Shaping a helical minibinder against a Jaapia argillacea protein

The target is the Bet v I/Major latex protein domain-containing protein from Jaapia argillacea MUCL 33604, possibly just one domain of it: MVNYAVSATRVIPSHVTKAQAWSALKDSARNPVGFGGITECTILSESENGTELVRKLVRMGKEYTQVVTLFEPTWYKAKSQDPNSEVTIILSSDKEGVNYITFTFHWIHPDVKAGSEQDKQMAAQYEGIVNNAVESAVQSMDGRNKV

The starting design is a 94-residue minibinder: HHGSGRSEDEQIQQAMRQMREAERVLEEYVRRNRNRRDEQELARKMAEMMEEFMRQAIAGVEDPEMREMIMNMFENFFFDLYFSLIRRWRRHHH

Co-folded model of the target and the binder:
């Protein structure tokens, strides 16, 4: 069994407010198509106050069921049981008012042998994935608020 | 008798070569479709193409554990490749 836990942070462009960044993340929580190769998403249920969603998504022809928890206005997480994974996306600010976005991925692969060739390849893949995902999110936020 | 057949390492390296070919094919597809407006349809087509490469990569692999491992490698490879390609598509065609 191997756990892969990776994170990456990027500065959000100064013309994008924290509220605008949060709005983009909320939209992606309800419609993640285009994120990470997700091709379909169906909301199976939603809590009365909108802070919890159960969504079914399709990626590479496989269906995943995720529980998405929104901690407005600063972060959300998406948790799946099969595969056992959790993605957390966090907005933060420093005391000078610079905004940051952080992605974290945690994946548990019970059948991967530590130190194997598969382990080495997956570790490198997850590091690349988290960096590309946060850059993609910044690009999307920038494009929504360009001017 | 592990020395008479393709080793786990050789099967993984062959799968990696197929992933690299899939990357080249998807890059060309995205380039040819730079004017497409429907991001969701682009995503579906890319996933379908990668899935076909994955099926070809595992077709000659009889060990169920090795098949599952190669499938997981393809899923993670596509996860990363997708972000790279979609960022390029968005930057140049929106």
């Amino acid at each position: 069994m191997v756990n892969y836990a990776v994170s990456a942070t990027r500065v959000i462009p100064s013309h994008v407010t924290k509220a605008q960044a949060w709005s983009a993340l909320k939209d992606s929580a309800r419609n993640p198509v285009g994120f990470g190769g997700i091709t379909e998403c169906t909301i199976l249920s939603e809590s009365e106050n909108g802070t919890e969603l159960v969504r079914k998504l399709v990626r590479m022809g496989k269906e995943y069921t995720q529980v998405v928890t929104l901690f407005e206005p600063t972060w959300y997480k998406a948790k799946s049981q099969d595969p056992n994974s959790e993605v957390t996306i966090i907005l933060s600010s420093d005391k000078e008012g610079v905004n940051y976005i952080t992605f974290t991925f945690h994946w548990i692969h019970p059948d991967v042998k530590a130190g194997s060739e598969q382990d080495k390849q997956m570790a490198a893949q997850y590091e690349g994935i988290v960096n590309n995902a946060v850059e993609s999110a910044v690009q999307s936020m920038d494009g929504r608020n360009k001017v | 008798h592990h020395g008479s057949g393709r080793s786990e390492d050789e099967q993984i390296q062959q799968a990696m070569r197929q992933m690299r070919e899939a990357e080249r094919v998807l890059e060309e597809y995205v380039r040819r479709n730079r004017n497409r407006r429907d991001e969701q349809e682009l995503a579906r087509k890319m996933a379908e193409m990668m899935e076909e490469f994955m099926r070809q990569a595992i077709a000659g692999v009889e060990d169920p554990e090795m098949r599952e491992m190669i499938m997981n490698m393809f899923e993670n490879f596509f996860f990363d490749l997708y972000f790279s390609l979609i960022r390029r598509w968005r930057r140049h065609h929106h």

The site combines a target helix running from Glu117 to Ser140, loops around Gly36 and Met60, and neighboring strands. The binder meets it mainly with its third helix, helped by its second. All structures and binding effects here are computational predictions, not measurements. Each candidate is compared with the baseline, the best design so far.

Problem: Met16, in the binder's first helix, grazes the target's Gln121. What does Met16Asn do?

Solution: Computed binding stays about level. Asn16 is just as loosely engaged, and although binder Glu75 stops packing against target Lys62, neither change seems to matter much. Met16 stays.

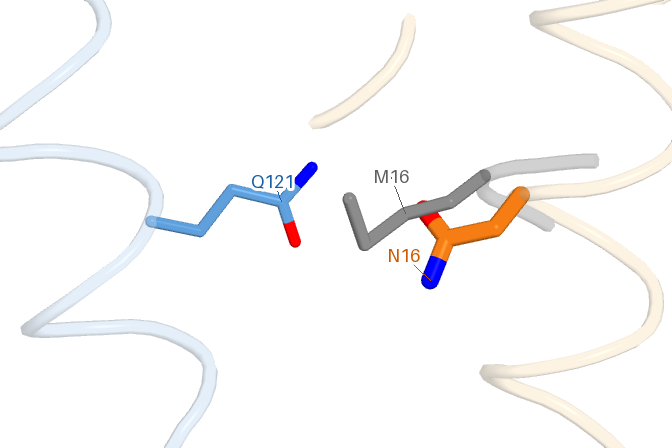
Met16Asn beside target Gln121, with the old side chain gray, the new one orange and target residues blue. Only one of the repeated predictions is pictured each time, with dashes for its possible hydrogen bonds; some don't hold up in repeat predictions, and the text doesn't count them.

Problem: Binder Arg91, near the end of the third helix, only brushes target Gln139. How does Arg91Gln fare?

Solution: The prediction hardly moves, so arginine remains. Glutamine makes the same faint contact, suggesting that the charge contributes little here.

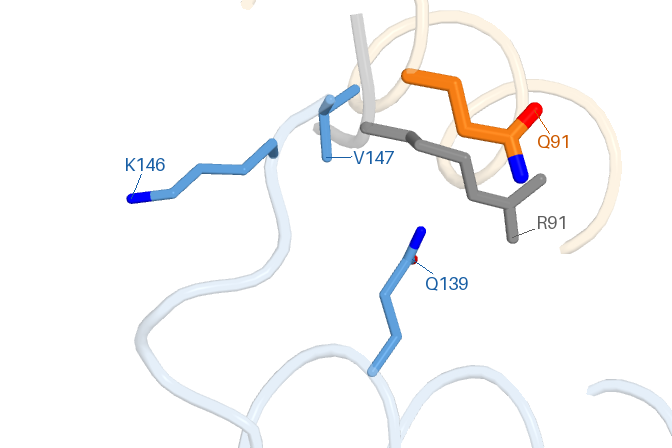
Arg91Gln with target Gln139, Lys146 and Val147.

Problem: Tyr82, on the binder's third helix, covers the target loop from Gly34 to Gly37 and hydrogen-bonds to Gly34's backbone. What follows from Tyr82Leu?

Solution: The two are predicted to bind about equally, and tyrosine is retained. Leucine reaches only Gly36, so the ring's broader coverage appears dispensable.

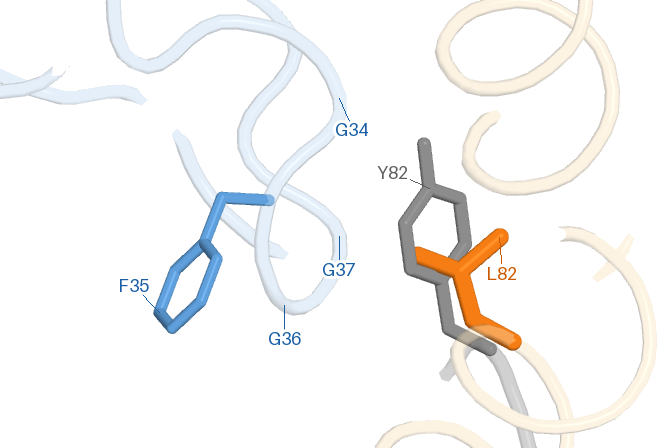
Tyr82Leu against target Gly34, Phe35, Gly36 and Gly37.

Problem: Binder Arg87, on the same helix, lies against target Glu135, Ser136 and Gln139, with a salt bridge to Glu135 and hydrogen bonds to Asn132 and Gln139. What about Arg87Ile?

Solution: This candidate comes out ahead in the prediction and becomes the baseline. Isoleucine packs against all four residues and keeps the backbone hydrogen bond to Gln139, while binder Arg91 takes over the salt bridge. A nonpolar side chain may suit this stretch because it covers the helix surface without the cost of stripping water from a charge.

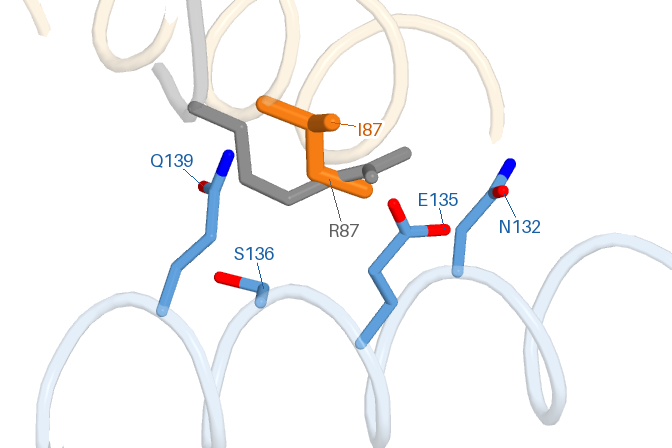
Arg87Ile with target Asn132, Glu135, Ser136 and Gln139.

Problem: Binder Arg91 now pairs with target Glu135. What does Arg91Gln do in this setting?

Solution: Again, computed binding is essentially unchanged, and Arg91 stays. Glutamine gives up the salt bridge and merely skims Gln139, so that bridge probably does not explain the gain from Ile87.

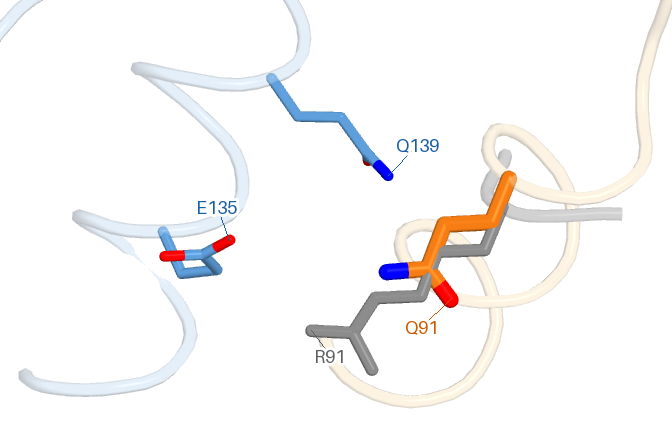
Arg91Gln near target Glu135 and Gln139.

Problem: Met73, in the binder's third helix, has no lasting contact with the target. How does Met73Leu compare?

Solution: It is predicted to bind better and is carried forward. Leu73 hydrogen-bonds through its backbone to target Gln125, and binder Asn76 gains packing against Gln125 and Ile129. Because the new bond does not involve leucine's side chain, the effect may be indirect, a closer seating of the helix.

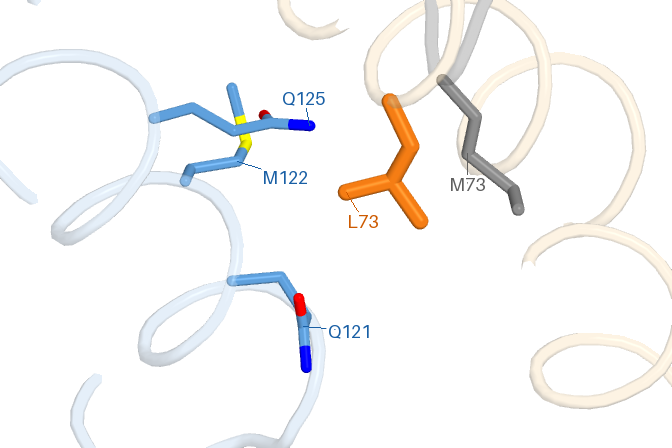
Met73Leu with target Gln121, Met122 and Gln125.

Problem: Next door, binder Asn72 makes only glancing contact with target Gln118. What happens with Asn72Gln?

Solution: Computed binding goes up, making this the baseline. Gln72 packs against target His109 and Met122, although binder Asn76 lets go of Ile129. The extra methylene probably lets the same amide reach a surface that asparagine cannot.

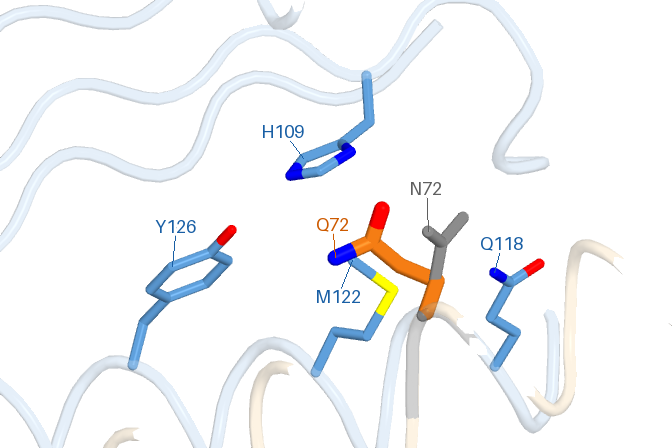
Asn72Gln among target His109, Gln118, Met122 and Tyr126.

Problem: Binder Met16 now rests against target Gln121. What is the effect of Met16Val?

Solution: The prediction is a near tie, leaving methionine in place. The shorter valine still packs against Gln121. Together with the asparagine result, this suggests a tolerant position.

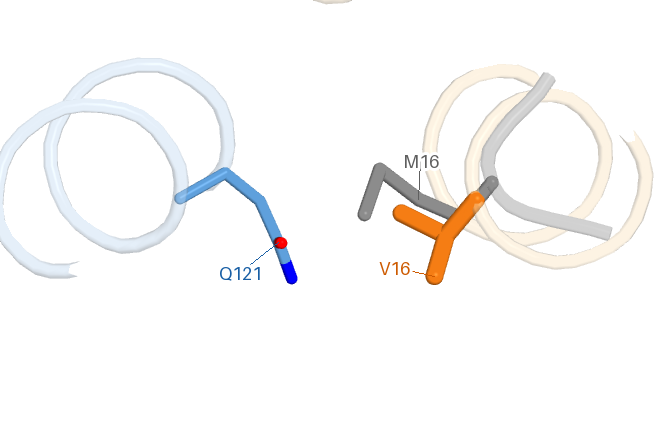
Met16Val beside target Gln121.

Problem: Glu51, on the binder's second helix, packs against target Met60 and hydrogen-bonds to Gly61's backbone. How does Glu51Met fare?

Solution: Predicted binding holds steady, and Glu51 remains. Methionine packs against both loop residues but drops the hydrogen bond, and binder Glu75 loses its packing with Lys62. The gains and losses may cancel.

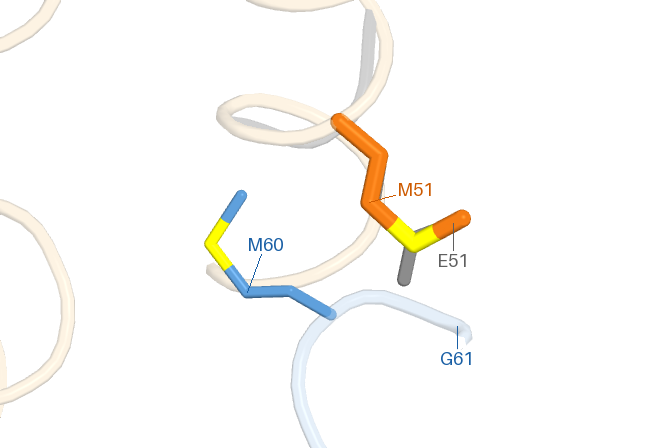
Glu51Met with target Met60 and Gly61.

Problem: Asp80, on the binder's third helix, sits against target Gly128 and Ile129, hydrogen-bonding to Asn132 and to Ile129's backbone. What does Asp80Gln bring?

Solution: There is no clear predicted difference, so aspartate stays. Glutamine preserves the packing and bonds to Asn132 through its own backbone, while the Ile129 bond and binder Glu75's packing with Lys62 disappear. The negative charge seems optional.

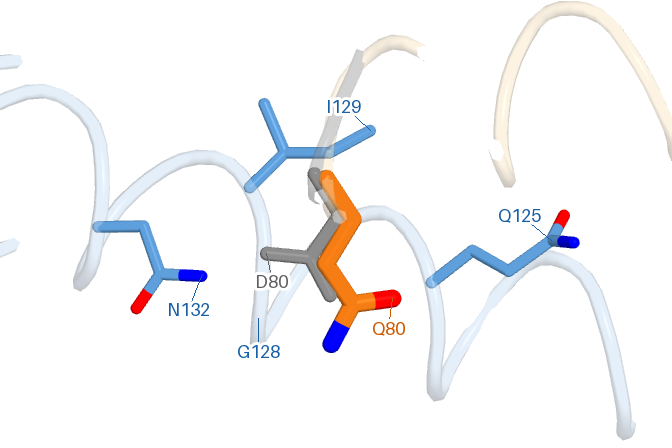
Asp80Gln with target Gln125, Gly128, Ile129 and Asn132.

Problem: Binder Phe77, in the same helix, just reaches target Gln125. What comes of Phe77Tyr?

Solution: It scores alongside the baseline in the prediction and is set aside. Tyrosine's contact is equally faint, and its hydroxyl finds no steady partner on the target.

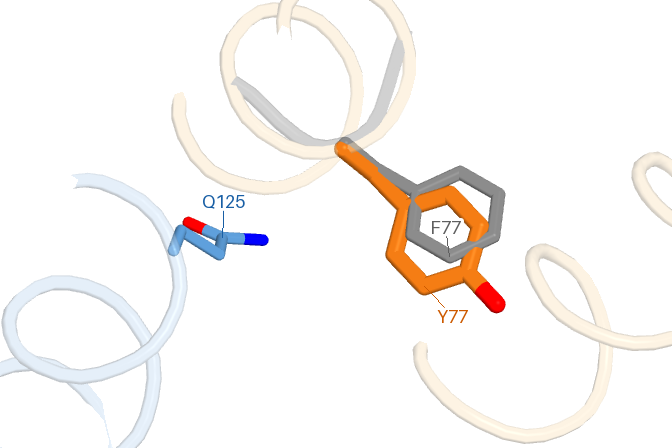
Phe77Tyr near target Gln125.

Problem: Phe78, midway along the binder's third helix, packs against target Met60. How does Phe78Pro compare?

Solution: It is predicted to bind far worse, with no reliable placement on the target, and is discarded. Proline lacks the backbone NH that a helix needs and likely distorts the main binding surface. This result cannot separate that damage from the loss of the aromatic ring.

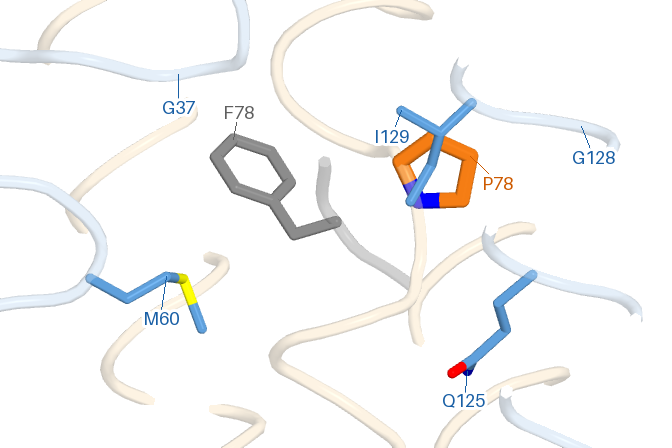
Phe78Pro laid onto the baseline's pose, with target Gly37, Met60, Gln125, Gly128 and Ile129.

Problem: Glu75, on the binder's third helix, packs against target Met60 and Lys62, forms a salt bridge with Lys62 and hydrogen-bonds to Tyr64. What does Glu75Tyr do?

Solution: Computed binding barely shifts, and glutamate is kept. Tyrosine loses both polar links but still packs against Met60 and Lys62, where its broad ring may compensate.

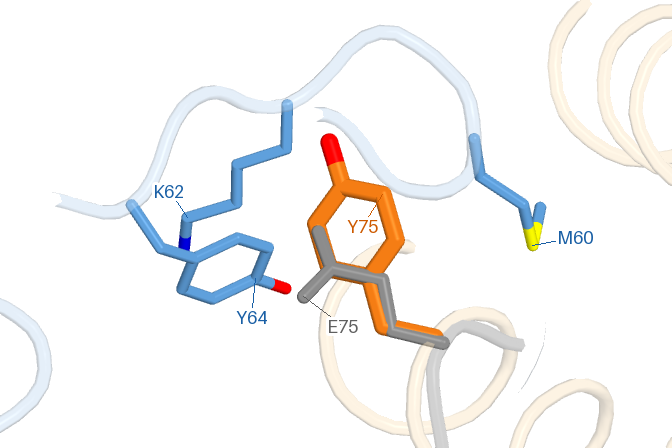
Glu75Tyr with target Met60, Lys62 and Tyr64.

Problem: Binder Ile87 covers target Asn132, Glu135, Ser136 and Gln139. What about Ile87Met?

Solution: The two come out roughly even in the prediction, so isoleucine stays. Methionine makes the same contacts, though binder Arg91 loses its salt bridge. This fits a preference for nonpolar packing over any one shape.

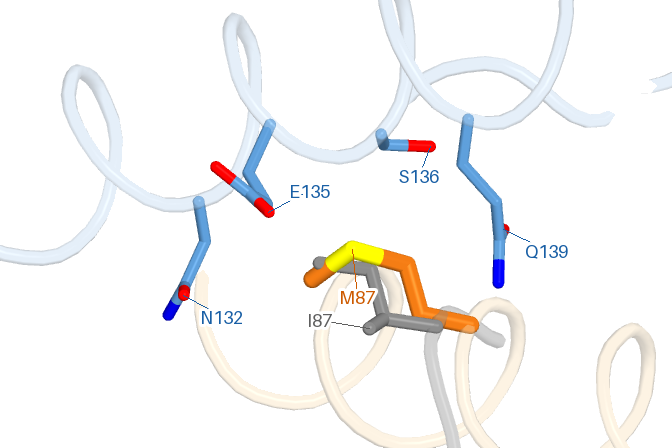
Ile87Met against target Asn132, Glu135, Ser136 and Gln139.

Problem: Binder Glu75 still packs against target Met60 and Lys62, with polar links to Lys62 and Tyr64. How does Glu75Ile fare?

Solution: It comes out behind in the prediction and is dropped. Isoleucine keeps the packing and loses the polar links, while binder Glu68 picks up a salt bridge to Lys62. Tyrosine lost the same links harmlessly, so contacts alone do not explain the decline. Perhaps a short, branched side chain fills this spot less well.

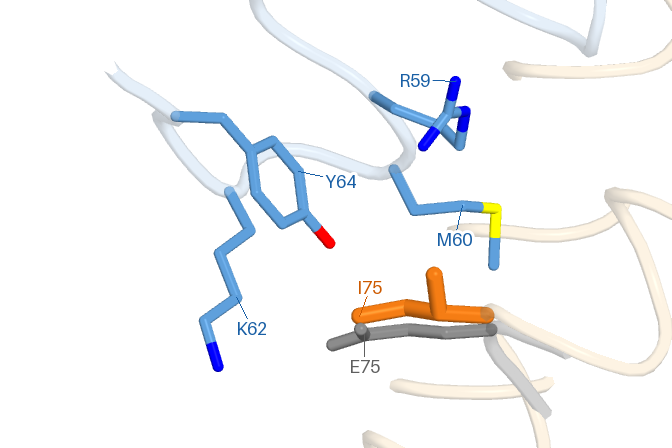
Glu75Ile with target Arg59, Met60, Lys62 and Tyr64.

The best design carries Asn72Gln + Met73Leu + Arg87Ile. It is predicted to bind far better than the start, with a confidently modelled interface.

Its sequence is: HHGSGRSEDEQIQQAMRQMREAERVLEEYVRRNRNRRDEQELARKMAEMMEEFMRQAIAGVEDPEMREMIMQLFENFFFDLYFSLIIRWRRHHH

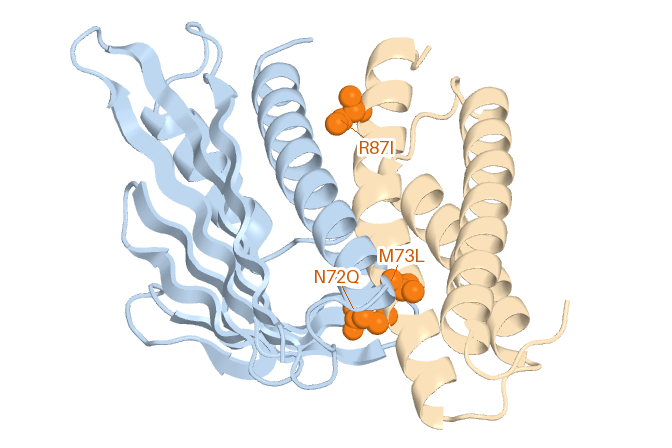
The final complex, with the target pale blue, the binder pale orange and the replaced side chains as orange spheres.

The predictions favor a binder built around an unbroken third helix. They prefer nonpolar isoleucine or methionine at position 87 against the target helix, leucine over methionine at 73, and glutamine's reach at 72 toward target His109 and Met122. Binder Phe79 and Phe83 sit between the target's Gly36 loop and its helix, while Met50, Met54 and Phe78 surround target Met60. These look like the hydrophobic anchors, though only Phe78 was varied.

At binder position 75, glutamate and tyrosine serve about equally. Positions 16, 51, 77, 80, 82 and 91 tolerate the replacements tried, so not every salt bridge or hydrogen bond needs protecting. The predictions argue against arginine at 87, isoleucine at 75 and, most strongly, proline at 78.